The target is a polymer-forming cytoskeletal protein from Methanomicrobia.

Target sequence: MTDIYIDGDVALNHGSAGLGSSEEPGSIQINGDLELWNGARNIYGDVYVAGNFSLKDARIHGNVYVDGNLTLGWTPWIADDAHIYYTGNISKPDNYNAGILAKCIHQETVPEVEMPDQEIPSTKSADWYAARGYDPSGDLTSNMKVFADSYSSTSWRETATNVTIIASTGDITITGMGGTGVTGVFFAPNGKVTFSGQFLEGVVIARDGFFVTSGGTAVTFRNIEEYISDPDDYPF

Starting nanobody, numbered sequentially along the chain: QLQLVESGGGLVQAGGSMRLSCAASGSLANYDVGWHRQAPGKQRELVAAISREMTLYDDSVKGRFTISRDNTKNTVYLQMNSLKVEDTAVYYCARGRSFDTDGQYWGQGTQVTVSS

A model of the two together, with the target as the first chain:
């Protein structure tokens, strides 16, 4: 099961790749608002949203449970066996598609985001990271391991694969990549992750949300064991 | 002010094909465009919509209708195949803004009549 936990808002507005795994769908837990507006993407697995959900250019393959308002654009795709359950109000274009509306079901309550384990882990100790070769800084490059208060890379870099970046108190910002991308583990338990580039693939855990600020960006979420084989080496 | 002009409607026998065009006086590239239809005595309904990368079809037309766009001509098309009498309606083109959930601009419509 590929489970995804984000404690904060998520906005995927510019050609982002999907959330979840088509091969091993899990749950997607968002303790905030979710916006899936511009740009085609696939969402695999069941989605739990503690706030408002905005949906236009996404293919929804599982159920969605919204504890808030639902806003629809003209072009969502919802699988025949999938439904969106919401507790608040619905907003949509006039004369909207009846087939999509039939999949959107108002309920007084929905399953709470906390039902699956949504606890954001704490960081390990500074000594734990030092013992495992994590550096306090560095220019973005393949196989890097960084443990810092925050991390920022805003200049163009070559594609950096298999990175592990831990921001203990602040944000992870990786922008300016243009036609290049990153793969790995991005953990900001007290901040947000912001990405701009061609692709991001891996594990994203962020308290304050995950934001893609470039168009045409592919986002692929993976299980941590694809990057770190020994669970004793998980950086959270 | 943006103008949308539908064309291509007319009379067609059941089982036939027809292509509608929606020509815009300005850019459609960053907007959603919808084809809607209104049969006599019924509410206007969304038939198909297209964004930059996504399409949506009403279940009643899936597999028979195809929406497409040509941004160099500011034109959106609706290819209608295997037409049924139930497809008889006035067909309207509409453009919405990327962050606007309401349709903002409508064409005047083109009549499609499917005879048995």
């Amino acid at each position: 099961m590929t489970d995804i936990y984000i404690d904060g808002d998520v906005a995927l507005n510019h050609g982002s790749a999907g959330l979840g795994s088509s091969e091993e769908p899990g749950s997607i837990q968002i303790n905030g608002d979710l916006e899936l507006w511009n740009g085609a993407r696939n969402i695999y697995g069941d989605v739990y949203v503690a706030g408002n959900f905005s949906l236009k250019d996404a293919r929804i393959h599982g159920n969605v449970y919204v504890d808030g308002n639902l806003t629809l654009g003209w072009t969502p795709w919802i699988a025949d066996d999938a439904h969106i359950y919401y507790t608040g109000n619905i907003s949509k274009p006039d004369n909207y598609n009846a087939g999509i509306l039939a999949k959107c079901i108002h309920q007084e309550t929905v399953p709470e985001v906390e039902m699956p384990d949504q606890e954001i882990p704490s960081t390990k100790s500074a000594d734990w990271y030092a013992a495992r070769g994590y550096d306090p800084s560095g220019d973005l490059t393949s196989n890097m391991k960084v443990f810092a208060d925050s991390y920022s890379s805003t200049s163009w870099r070559e594609t950096a694969t298999n990175v592990t970046i831990i921001a203990s108190t602040g944000d992870i910002t990786i922008t300016g990549m243009g036609g290049t991308g990153v793969t790995g583990v991005f953990f900001a338990p007290n901040g947000k992750v912001t990405f701009s580039g061609q692709f991001l693939e891996g594990v994203v855990i962020a308290r304050d949300g995950f934001f893609v600020t470039s168009g045409g960006t592919a986002v692929t979420f993976r299980n941590i064991e694809e990057y770190i084989s020994d669970p004793d080496d998980y950086p959270f | 002010q943006l103008q949308l002009v539908e064309s291509g409607g007319g009379l067609v026998q059941a089982g036939g094909s027809m292509r509608l065009s929606c020509a815009a006086s300005g850019s459609l590239a960053n907007y959603d465009v919808g084809w809607h239809r209104q049969a006599p005595g019924k509410q206007r309904e969304l038939v198909a919509a297209i964004s930059r990368e996504m399409t949506l079809y009403d279940d009643s037309v899936k597999g028979r209708f195809t929406i497409s766009r040509d941004n160099t001509k500011n034109t959106v098309y609706l290819q209608m195949n295997s037409l049924k009498v139930e497809d008889t309606a006035v067909y309207y083109c509409a453009r919405g803004r990327s962050f606007d959930t309401d349709g903002q601009y409508w064409g005047q419509g083109t009549q499609v009549t499917v005879s048995s």

All structures and binding outcomes here were predicted by computer rather than measured.

The first variant, L56I, changed a CDR2 leucine that rested against the target's T75, N97 and I100. The modelled interaction got weaker, so the starting design remained the template. No reliable binding pose emerged, but isoleucine branches closer to the backbone and may have fitted this patch less well.

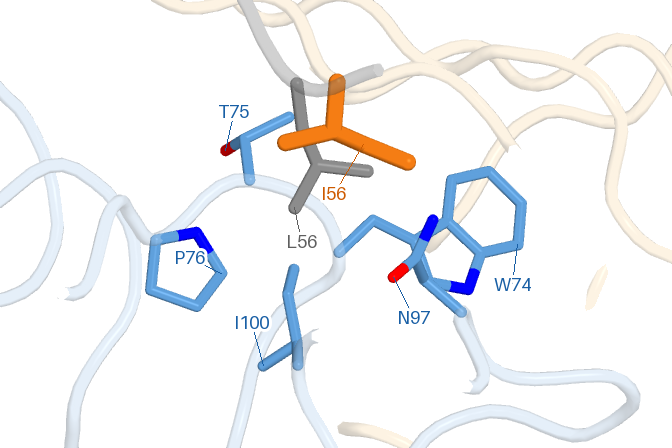
L56I near target T75, N97 and I100, with the old side chain in gray, the new one in orange and target residues in blue. In every panel, a dashed line is a polar contact in that particular model; the text follows the consensus of the predictions, so the two can differ.

D102W replaced a CDR3 aspartate that had no consistent contact with the target. The edit was predicted to impair binding. The complex could not be modelled with confidence, leaving no contacts to explain why.

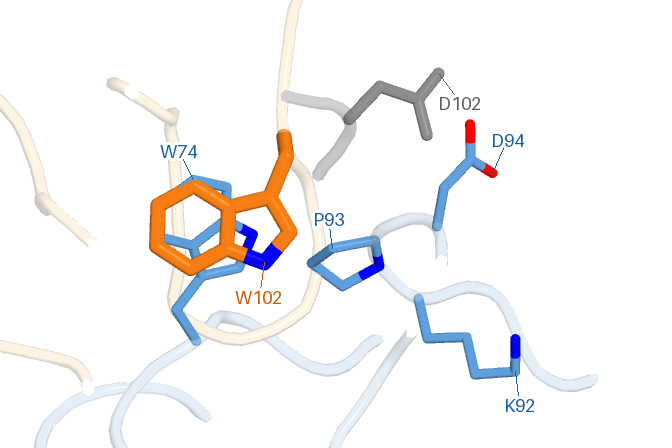
D102W overlaid on the template's pose, near target W74, K92, P93 and D94.

In CDR2, M54N swapped out a methionine that lay across target A40, D57, A58 and R59. The result was a predicted loss. The pose became uncertain, perhaps because a short, polar amide could not cover the surface that methionine spanned.

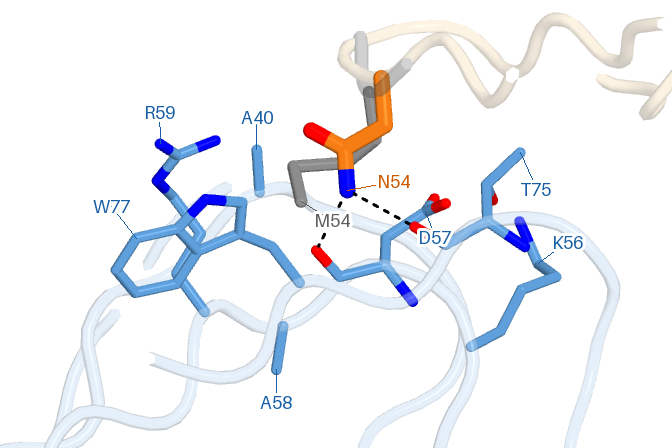
M54N beside target A40, D57, A58 and R59.

D32I+V33W altered two CDR1 neighbours. D32 packed against target K56 and W74 and formed a salt bridge with the lysine, while V33 only grazed W74. The pair was predicted to be deleterious, and it gave no dependable pose. The lost charge pairing or the added bulk could have been responsible.

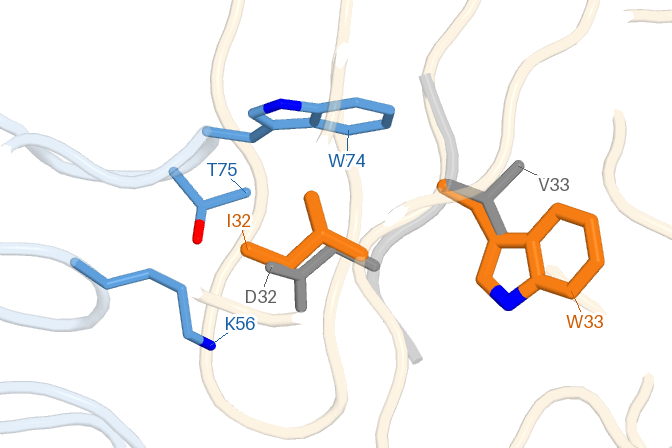
D32I+V33W overlaid on the template's pose, with target K56, W74 and T75.

L56Y put a tyrosine in place of the leucine touching target T75, N97 and I100. This was predicted to destabilize the complex. With the binder's placement unresolved, this variant alone could not show whether the ring or its hydroxyl was the difficulty.

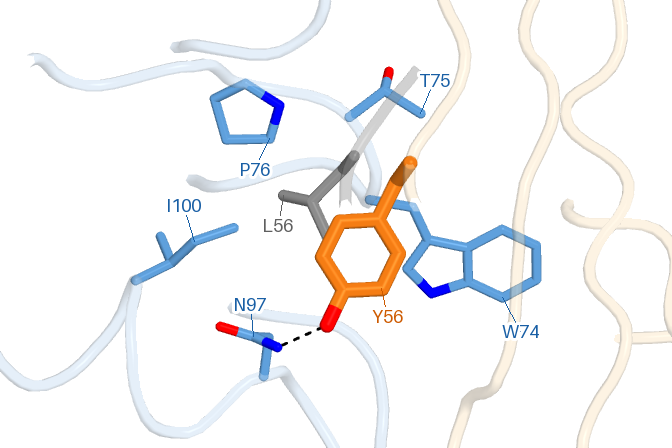
L56Y with target T75, N97 and I100.

L56F exchanged the same leucine, on the same patch, for phenylalanine. The modelled interaction got much stronger, and this variant became the template. F56 kept the contacts with target T75, N97 and I100. Elsewhere, binder L46 gained packing against target W74 and a backbone hydrogen bond to N97, while binder F99 reached target H14. Given the isoleucine and tyrosine results, the patch seemed to prefer a flat, nonpolar ring, with little room or no partner for a hydroxyl.

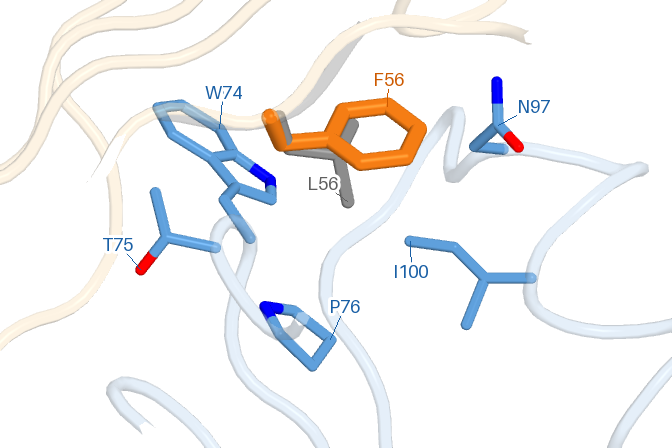
L56F with target T75, N97 and I100.

D102R reversed the charge of the CDR3 aspartate, which still lacked a steady partner. It brought a predicted gain and was carried forward. R102 only brushed target S91 and K92, while binder T101 picked up target W37 and binder F99 let go of target H14 and N38. The arginine's light contacts did not explain the gain, which may have come from a shift in the loop.

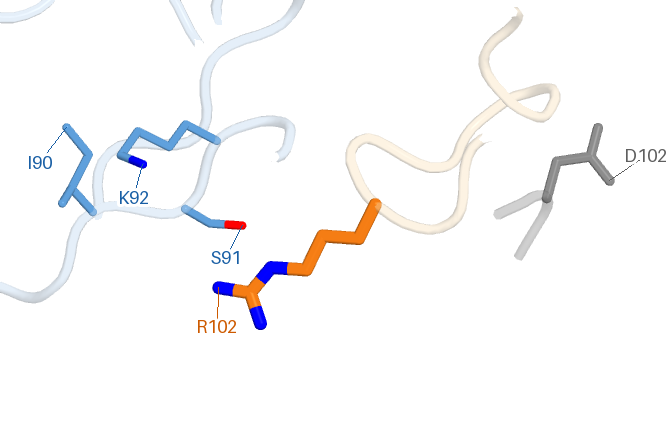
D102R near target I90, S91 and K92, with the previous binder overlaid on the new pose.

I50T made a CDR2 residue smaller and more polar where it just reached target T75. The edit was predicted to be neutral and was not kept. Threonine touched T75 just as lightly. Binder H36 gained a hydrogen bond to the backbone of target N95, and binder S51 stopped packing against T75. Position 50 probably contributed little directly.

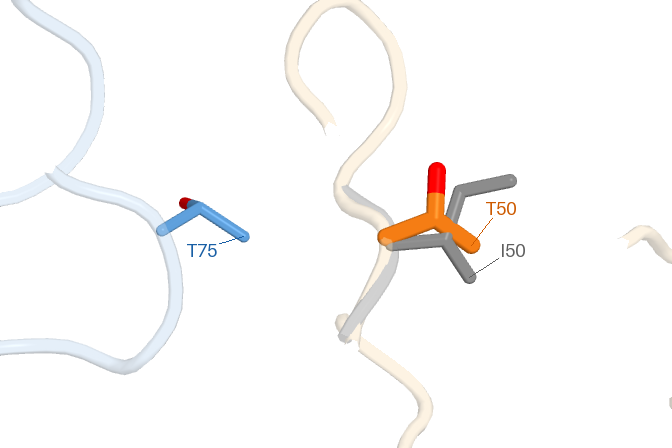
I50T beside target T75.

E53S shortened a CDR2 glutamate that leaned on target G39. A large predicted loss followed, with no trustworthy pose. Serine may have been too short to reach that target loop, and it also lacked the charge.

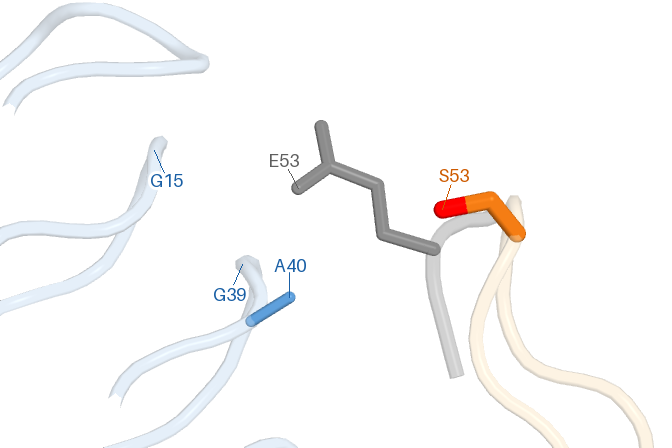
E53S overlaid on the template's pose, near target G15, G39 and A40.

E53N placed an amide at the same contact with target G39. It was predicted to impair binding severely, and the pose was again unresolved. Polarity alone was apparently insufficient here, which pointed to glutamate's length, its charge or both.

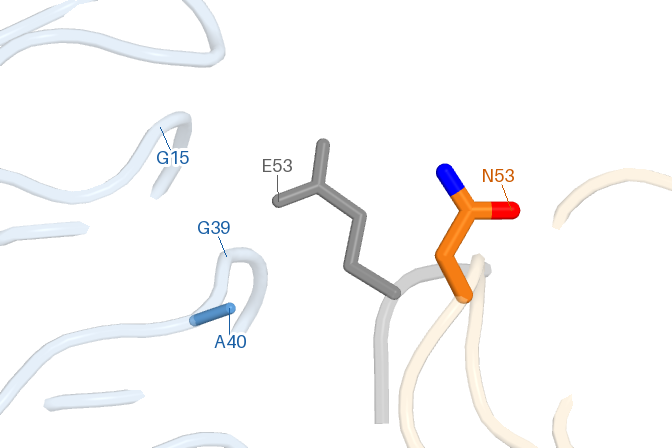
E53N overlaid on the template's pose, near target G15, G39 and A40.

G96P+G103L replaced two CDR3 glycines, of which G96 skimmed target W74 and G103 had no regular contact. The combination was predicted to stabilize the complex, and both edits joined the template. P96 packed against W74, and L103 lightly touched target D94. Binder R102 formed a backbone-to-backbone hydrogen bond with D94 and binder H36 bonded to the backbone of target N95, although binder T101 left target W37. Proline may have stiffened the loop while offering its ring to the tryptophan, but neither edit was tested alone.

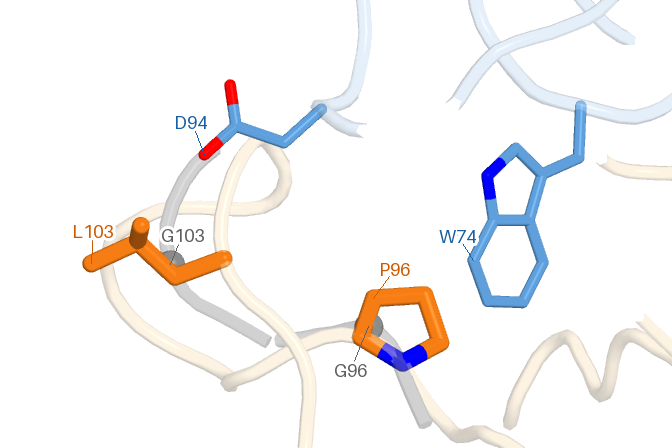
G96P+G103L with target W74 and D94.

P96Y+R102M changed both the proline on target W74 and the arginine whose backbone bonded to target D94. The modelled interaction got far weaker. Y96 still lay against W74, but binder A49 and Q104 lost their hold on it, and M102 had no stable contact. New contacts from binder S98 to target W37 and from binder T101 to target P93 did not compensate. Tyrosine may have crowded its neighbours off W74, though the methionine could also have contributed.

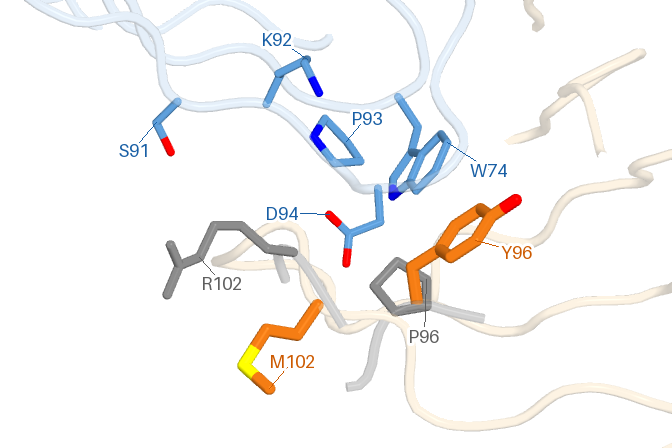
P96Y+R102M with target W74, K92, P93 and D94.

M54A trimmed the methionine spanning target A40, D57, A58 and R59 to a methyl group. This was predicted to be deleterious. A54 retained only D57, and binder S51 lost its packing on target T75. Binder E53 gained hydrogen bonds to target H14 and the G39 backbone but came close to the like charge of D57. As with asparagine, the likely problem was losing a long, nonpolar side chain.

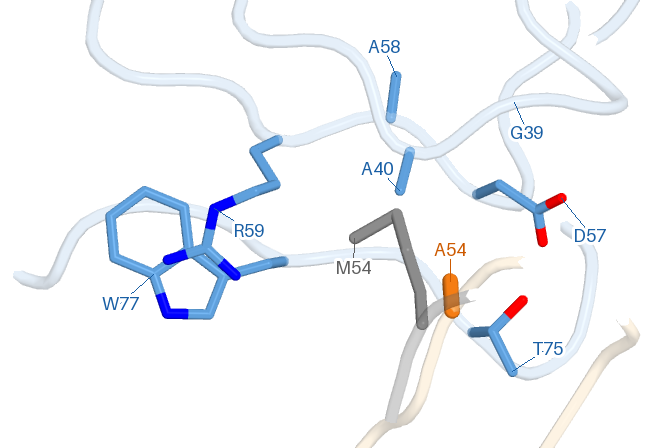
M54A beside target A40, D57, A58 and R59.

E53D+R102I edited the glutamate, which touched target G39 and hydrogen-bonded to the A40 backbone, along with the arginine bonded to target D94. The outcome was a predicted loss. D53 packed against G39 and A40, but its hydrogen bond moved to the G39 backbone and its charge sat near target D57. I102 traded the D94 bond for packing on target K92 and P93, and binder H36 lost its bond to target N95. Repulsion and the missing hydrogen bonds were both plausible causes, and the two edits could not be separated.

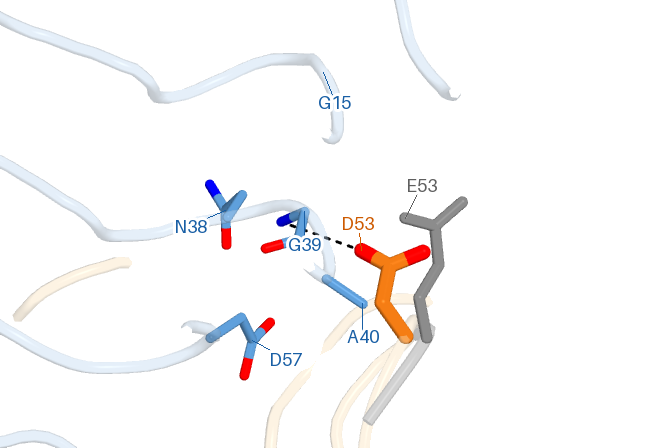
E53D near target G39, A40 and D57.

G34T added a side chain to a CDR1 glycine at the edge of target W74. It was predicted to destabilize the complex strongly. T34 packed against W74, but binder D32 lost that contact, and binder H36 lost both its packing and its hydrogen bond with target N95. Glycine probably left the space that let these neighbours settle onto the target.

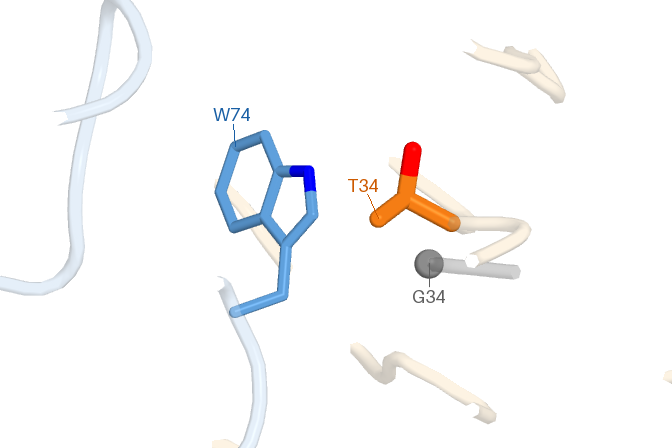
G34T beside target W74.

S51K+R95Y replaced a CDR2 serine that hydrogen-bonded to target D57 and rested on T75, plus a CDR3 arginine in slight contact with target W74. The predicted loss was large, and no convincing pose remained. Lysine might have been too long for the serine's place despite the acidic partner, or tyrosine might have disturbed the packing around W74.

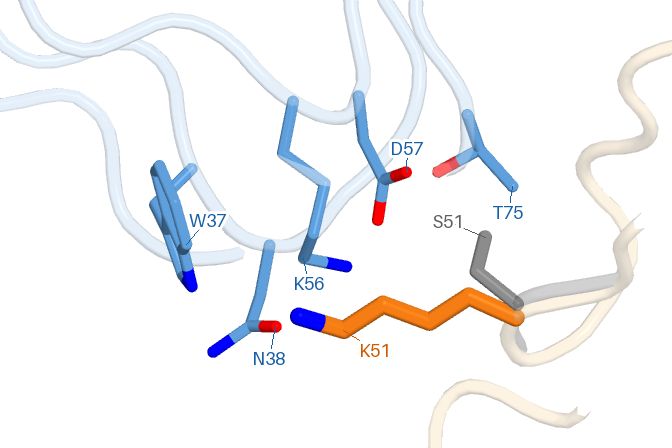
S51K overlaid on the template's pose, near target K56, D57 and T75.

The best design in the series carried L56F+G96P+D102R+G103L. Its interface was modelled with confidence, and its predicted interaction was much stronger than that of the starting nanobody.

Final sequence: QLQLVESGGGLVQAGGSMRLSCAASGSLANYDVGWHRQAPGKQRELVAAISREMTFYDDSVKGRFTISRDNTKNTVYLQMNSLKVEDTAVYYCARPRSFDTRLQYWGQGTQVTVSS

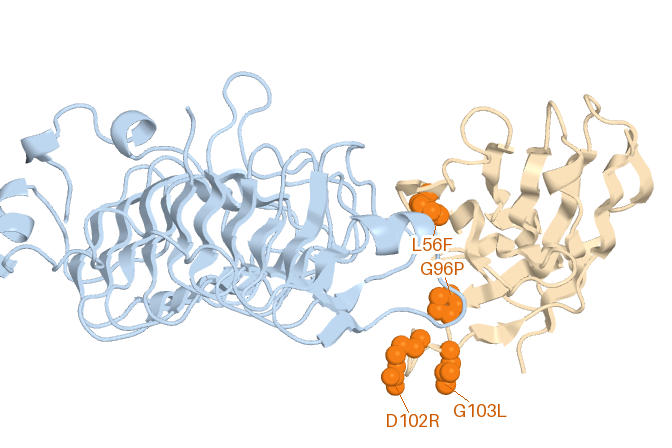
The whole final complex, with the target in pale blue, the binder in pale orange and the side chains that differ from the start as orange spheres.

For this target, the predictions favored a binder that surrounded target W74 without crowding it. Binder D32, H36, L46, A49, P96 and Q104 all packed there, with the acidic D32 also pairing with target K56. Glycine was preferred to threonine at binder position 34, and proline at 96 was favored in combination with leucine at 103. The target's D94 to A98 stretch was held by hydrogen bonds, many involving backbone atoms, from framework residues H36, R44, E45 and L46 and from the binder's D58 and R102. Arginine was the preferred residue tried at 102, although its side chain's role stayed unclear.

In CDR2, the models favored phenylalanine at 56 against target T75, N97 and I100, a long nonpolar methionine at 54 across target A40 and D57 to R59, and glutamate at 53 beside target G39. A small hydrogen-bonding residue probably suited position 51. The predictions argued against shortening 53 or 54, placing isoleucine or tyrosine at 56, and adding bulk that displaced existing contacts with target W74.